Mutating a minibinder against an Aerococcus PTS sugar transporter subunit IIA

The starting design is a 63-residue minibinder that rests its first and third helices against PTS sugar transporter subunit IIA from Aerococcus.

Target: MSHTDTSLINFENVYISQAETSEQVLIEIGQQLEQKGLVKEAFIDNILERERNYPTGLDLQVVNPKYGNIAVPHTEGEFVNTTQIIPVKLLQPVSFNNMIQPKMSLEVSILFMILNNDPEEQSQILAQIMDFINNLDEDEAIKMFESTTKELFYQIIEGKL

Starting binder: MTREEYKEIYELIYEFFKEAANMTKEEIRERIKELVEELKEKGFDELDFEYLYEPLLYWILSP

In silico complex, binder last:
């Protein structure tokens, strides 16, 4: 059957994590994605290396001071078998470095991991994530950053990404 | 950097990604050069060319 589903978010691939470090959460989720066949064996080592060299944290308090911060970890399409966004809610703040100030750290509460095996789509997917954040209703955004279940987290995101 | 400076850079990056969706790789490369020059003209000395140019280019065009 063709790939006519345009949704980038699948409920089965929304995660809640108790990880304490960026390395822990990327390994934890990478292992789940590998088990499901969404990524290749080398994915974990490569996304860890890429995050170290090109951090993906974003300070969203410049959008709204009530928001938490996010990161958008990703790696090269040769390590990925699909195109989708993997939302991860962190139950405690986890340190990622700032994309704009790579030597500075941010306390991150949500990841939008990008899986993309189509090189023409990379900027479009990130623009969609930033557009979602910039246009999300404030009350819904606060609920998203405060969510602790995958059902509520997914409910806020679905249909908007 | 100040919060206002961060926000300005954040907005420039957001607009860049929206534009990049409709560009070839060569157009993207040239646009990144323009973005870096714009930031230099605004006095963002802490954002030297390697610090911003290399990560943005690698980040967007690597996959």
């Amino acid at each position: 059957m063709s790939h006519t589903d345009t949704s980038l978010i699948n409920f089965e691939n929304v995660y809640i994590s108790q990880a304490e470090t960026s390395e822990q959460v990327l390994i934890e989720i990478g292992q789940q994605l590998e088990q499901k066949g969404l990524v290749k064996e080398a994915f974990i080592d490569n996304i860890l290396e890429r995050e170290r060299n090109y951090p993906t944290g974003l300070d969203l308090q410049v959008v709204n001071p009530k928001y938490g911060n996010i990161a958008v970890p990703h790696t090269e399409g040769e390590f990925v078998n699909t195109t989708q966004i993997i939302p991860v809610k962190l139950l405690q703040p986890v340190s990622f470095n700032n994309m704009i100030q790579p030597k500075m750290s941010l306390e991150v509460s949500i990841l939008f991991m990008i899986l993309n095996n189509d090189p023409e789509e990379q900027s479009q997917i990130l623009a969609q994530i930033m557009d979602f954040i910039n246009n999300l209703d404030e009350d819904e955004a606060i609920k998203m950053f405060e969510s602790t279940t995958k059902e509520l987290f997914y409910q806020i995101i679905e249909g908007k990404l | 950097m100040t919060r206002e400076e961060y926000k300005e850079i954040y907005e420039l990056i957001y607009e860049f990604f929206k534009e990049a969706a409709n560009m070839t790789k060569e157009e993207i490369r040239e646009r990144i050069k323009e973005l870096v020059e714009e930031l230099k003209e605004k006095g963002f000395d802490e954002l030297d060319f390697e610090y911003l140019y290399e990560p943005l280019l690698y980040w967007i065009l690597s996959p």

On binder helix 1, Y6, I9 and I13 gather around target I100, while Y10, Y14 and F17 meet target M130. On helix 3, binder P55 and Y58 lie against target Y54. All structures and outcomes here come from computation, not experiment. Each variant is made from, and compared with, the best so far, called the working design.

1. Q: What does Y10W do to complex formation? A: Complex formation is predicted to be strongly disfavoured. Binder Y10 sits among target L58, L60, V63 and M130 and hydrogen-bonds to target N134. The indole may be too bulky here, but the variant cannot be placed reliably, so its contacts are unknown.

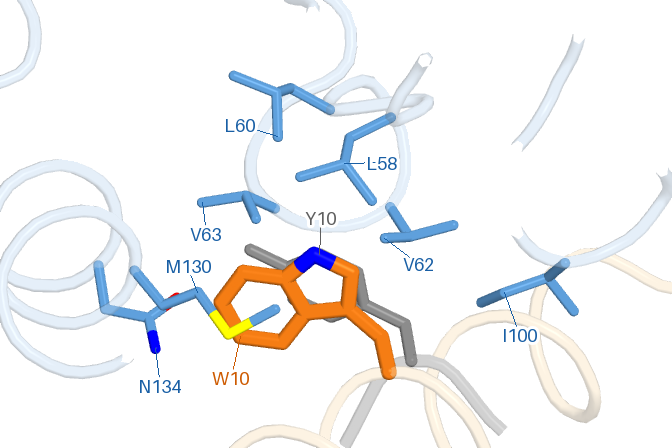
Y10W beside target L58, M130 and N134, with the old side chain gray, the new one orange and target residues blue. Only one of the repeated predictions is pictured each time, with dashes for its possible hydrogen bonds; the text goes by what most predictions agree on, which may be fewer bonds.

2. Q: Is Y58W favourable for binding? A: It is predicted to be neutral and is not kept. Binder Y58 touches target Y54 and makes a backbone hydrogen bond to target R50, which tryptophan only grazes. The contacts do not explain why the loss costs so little.

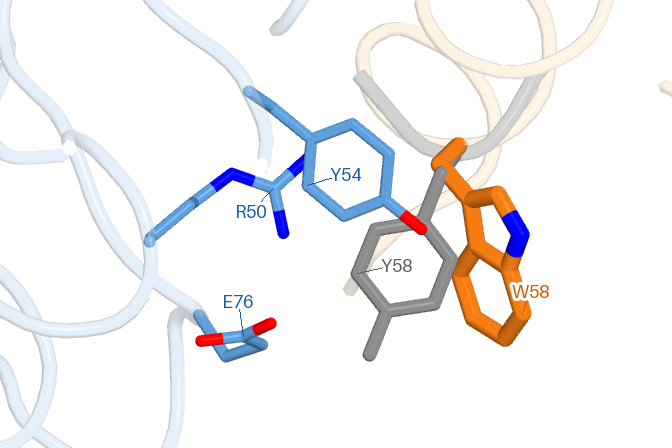
Y58W with target R50, Y54 and E76.

3. Q: What happens to affinity with M1Q/Y6W/Y51M? A: Predicted affinity falls. Binder W6 still meets target I100 but lacks tyrosine's hydrogen bonds to target D59 and N98. The binder's first residue loses its hold, while its M51 stays against target P102. The missing bonds are a plausible cause, though no mutation is isolated.

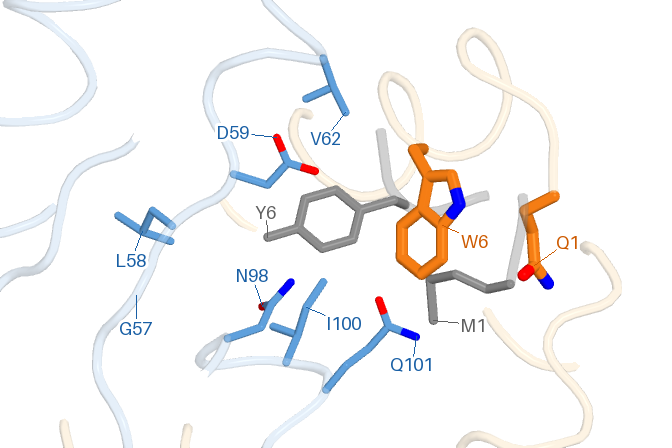
Y6W and M1Q with target D59, N98, I100 and Q101.

4. Q: In what direction, if any, does P63E move binding? A: Predicted binding stays put, and the mutation is dropped. The binder's terminal proline only brushes target E76 and G77, and glutamate finds no lasting partner, suggesting a peripheral position.

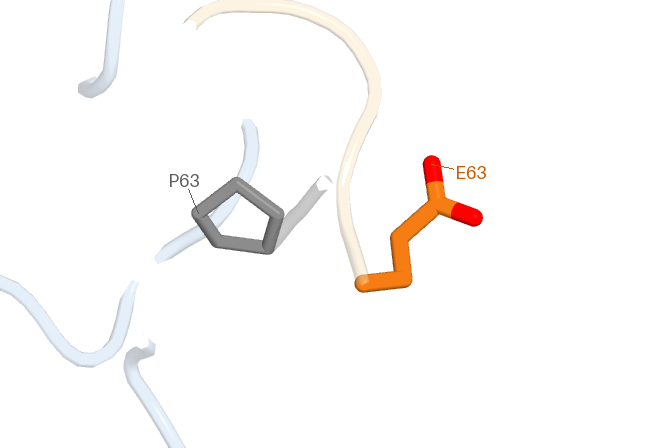
P63E, with the old binder laid onto the new pose and no target residue close enough to draw.

5. Q: Does R3W/K7Y/I9W affect binding? A: It seems to: predicted binding weakens greatly. The new helix 1 aromatics all reach the target, but binder R3's salt bridge to target D59 goes, as does binder Y6's hydrogen bond to target N98. Their combined bulk may displace well-seated neighbours.

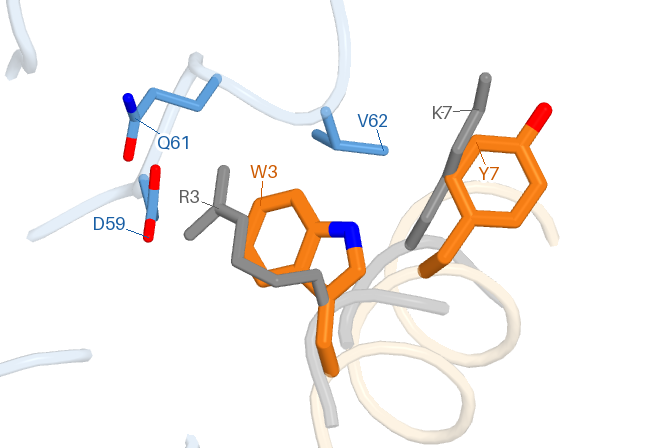
R3W and K7Y with target D59, Q61 and V62.

6. Q: How does Y10E change engagement with the target? A: It sharply weakens modelled engagement, leaving no trustworthy pose. A carboxylate probably suits the greasy surface of target L58, L60 and V63 much less than an aromatic ring does.

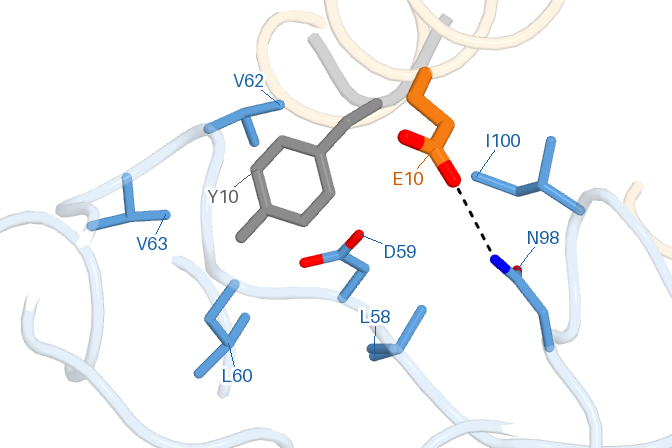
Y10E with target L58, D59, L60 and V63.

7. Q: What does Y6L/K7R/A21L do to complex formation? A: Complex formation is predicted to be strongly disfavoured. Leucine cannot reproduce binder Y6's hydrogen bonding to target D59 and N98. With no dependable pose, however, that loss cannot be separated from the other helix 1 changes, at positions that face target V62 and Q124.

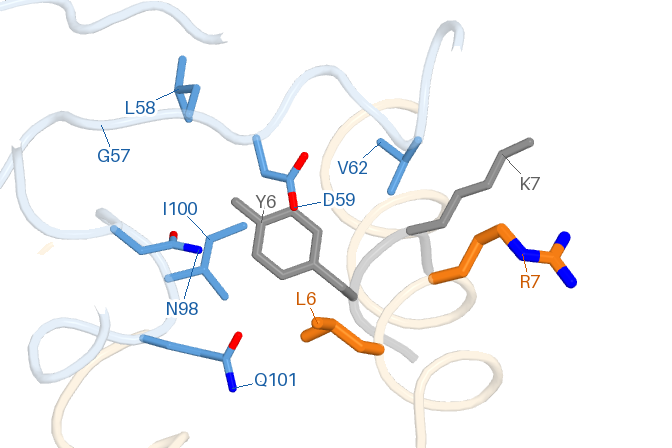
Y6L and K7R with target D59, V62 and N98.

8. Q: Is R3I a favourable change? A: It is predicted to be neither favourable nor harmful, so arginine stays. Isoleucine, near the start of helix 1, trades the salt bridge with target D59 for contact with target V62. The bridge appears dispensable.

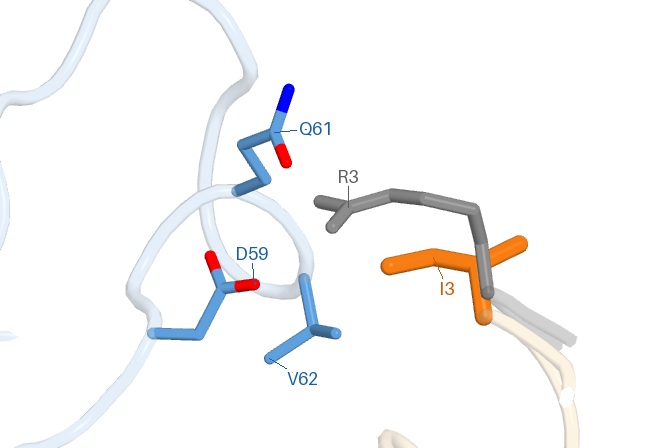
R3I with target D59, Q61 and V62.

9. Q: What happens to affinity with R3Y/A20G/A21P? A: Computed affinity falls. Binder Y3 meets target V62, and binder P21 meets target S123 and Q124. The hydrogen bond to target N134 passes from binder Y10 to Y14. Glycine and proline may unsettle helix 1, though neither is tested alone.

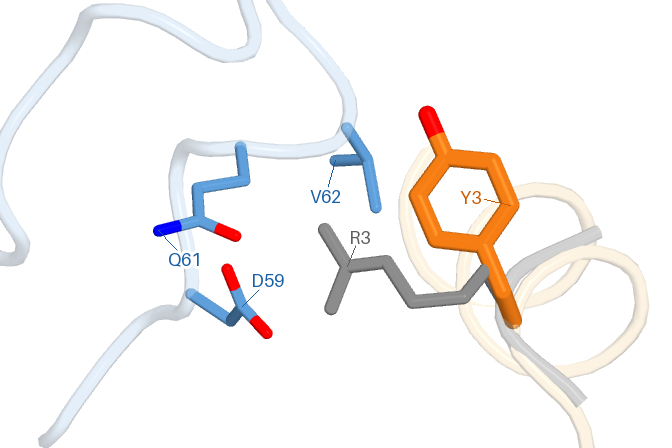
R3Y with target D59, Q61 and V62.

10. Q: Which way, if any, does R3K move binding? A: Predicted binding holds level, and the start remains the working design. Lysine keeps the charge but loses the bridge to target D59 and only skims target V62. Again, the bridge seems to matter little.

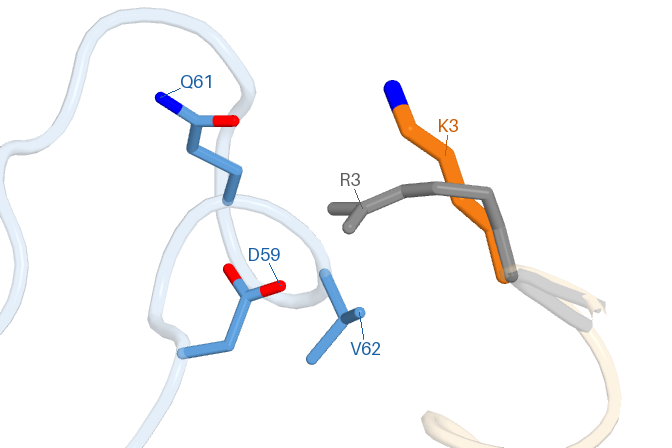
R3K with target D59, Q61 and V62.

11. Q: Does F17M/Y58W/W59M affect binding? A: It seems to: predicted binding improves greatly, and this becomes the working design. Binder M59 keeps tryptophan's contacts with target T56, V72, M99 and L126, leaves target H74, and adds a backbone hydrogen bond to target Q122. Binder W58 now hydrogen-bonds to that histidine and spreads across target R50, Y54, T75 and E76. Binder M17 retains target L126 and M130. The pose shifts, bringing binder Y10 into hydrogen bonds with target N98 and the G57 backbone. Since Y58W alone is neutral, the flexible methionines may give the indole room to settle, but individual credit is uncertain.

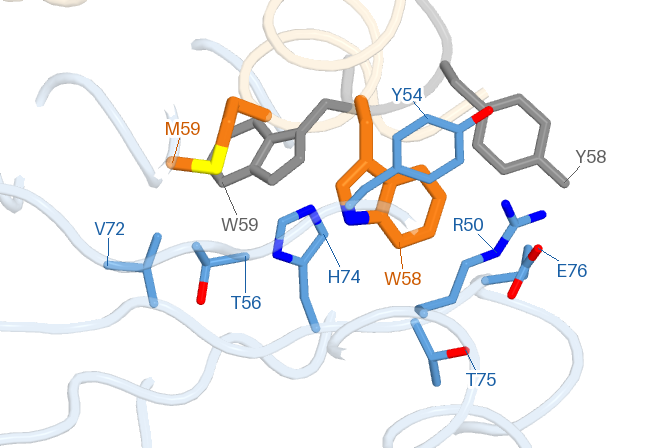
W59M and Y58W with target Y54, T56, V72 and H74.

12. Q: How does Y10F change engagement? A: It greatly weakens predicted engagement. The ring still touches target D59, V62 and I100, but the hydrogen bonds to target G57 and N98 vanish. Only a hydroxyl is removed, which suggests that this group anchors the shifted pose.

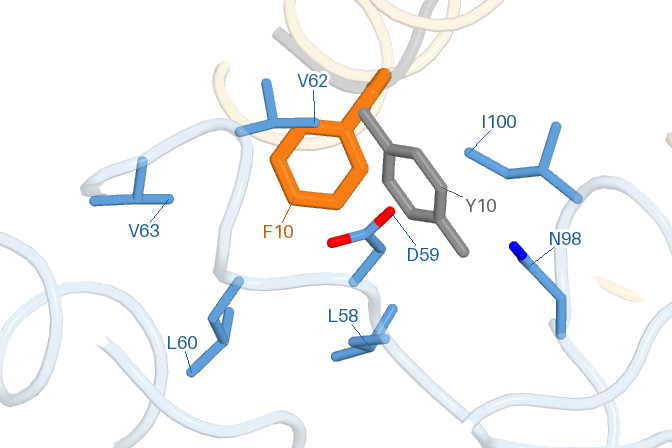
Y10F with target D59, V62, N98 and I100.

13. Q: What does Y10W do to complex formation in this working design? A: Complex formation is again predicted to be strongly disfavoured. The indole lies against target V62, V63, M130 and N134, without the bonds to target G57 and N98. A larger ring apparently cannot replace tyrosine's shape and hydroxyl.

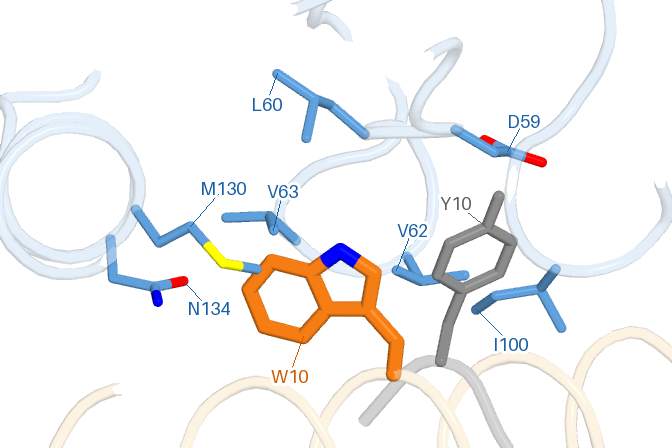
Y10W with target V62, V63, M130 and N134.

14. Q: Is Y6M/L52I/I60F favourable for binding? A: No, it is predicted to be very unfavourable. Binder M6 lacks the hydrogen bonds to target D59 and N98. On helix 3, I52 scarcely reaches target I100, and F60 touches target L126 but loses the backbone bond to target S123. Any of these losses could contribute.

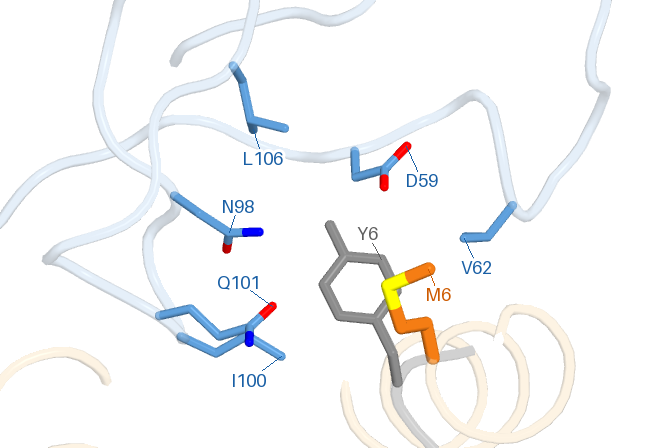
Y6M with target D59, V62, N98 and Q101.

15. Q: What happens to affinity with P55S? A: Predicted affinity rises, and the mutation joins the working design. Proline rests on target Y54, whereas serine only brushes target Y54 and M99. The gains lie elsewhere: binder Y51 reaches target Y54 and P55, and binder M17 reaches target M99. Removing proline may let helix 3 seat better, outweighing losses such as binder K25's salt bridge to target E120.

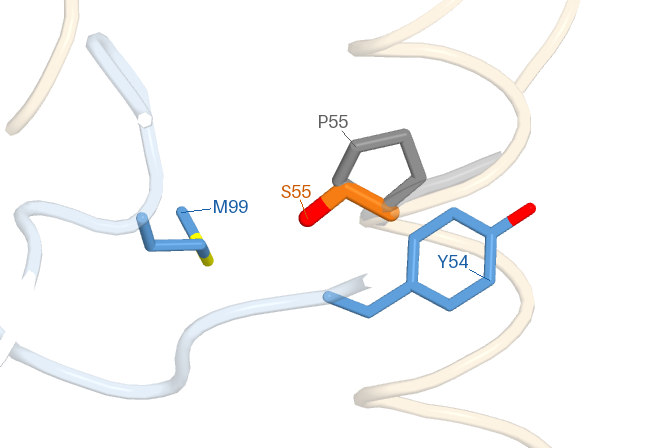
P55S with target Y54 and M99.

16. Q: In what direction, if any, does K7L/S55I/I60N move binding? A: Downward, by prediction, so the variant is set aside. Binder L7 adds target V63, and binder I55 settles on target Y54 and M99. However, binder N60 loses the backbone bond to target S123, and binder Y10 loses its bond to target G57. The added hydrophobic contact seems not to compensate.

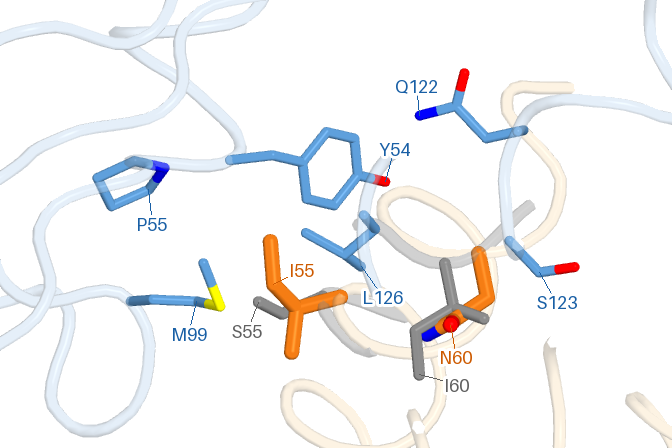
I60N and S55I with target Y54, M99, Q122 and S123.

The best design carries F17M/P55S/Y58W/W59M and is predicted to bind far better than the start, with a confidently modelled interface.

Final binder: MTREEYKEIYELIYEFMKEAANMTKEEIRERIKELVEELKEKGFDELDFEYLYESLLWMILSP

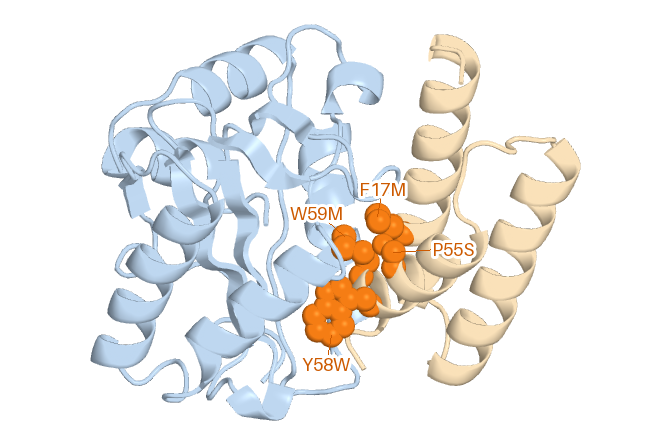
The final complex, with the target pale blue, the binder pale orange and side chains that differ from the start as orange spheres.

On binder helix 1, the predictions favour tyrosines at positions 6 and 10, with rings against target V62 and I100 and hydrogen bonds to target G57, D59 and N98. The evidence is firmest for binder Y10, since Y6 changes only alongside other mutations. Binder Y14 and M17 cover the hydrophobic surface around target M130.

On helix 3, they favour a large aromatic at 58 near target H74, in combination with flexible methionines at 59 and, on the other helix, 17. Serine is preferred to proline at 55, and binder I60 holds a backbone bond to target S123. Binder positions 3 and 63 tolerate the single mutations tried without benefiting. The predictions argue against replacing either anchoring tyrosine, crowding the start of helix 1 with extra aromatics, or putting glycine and proline near its end.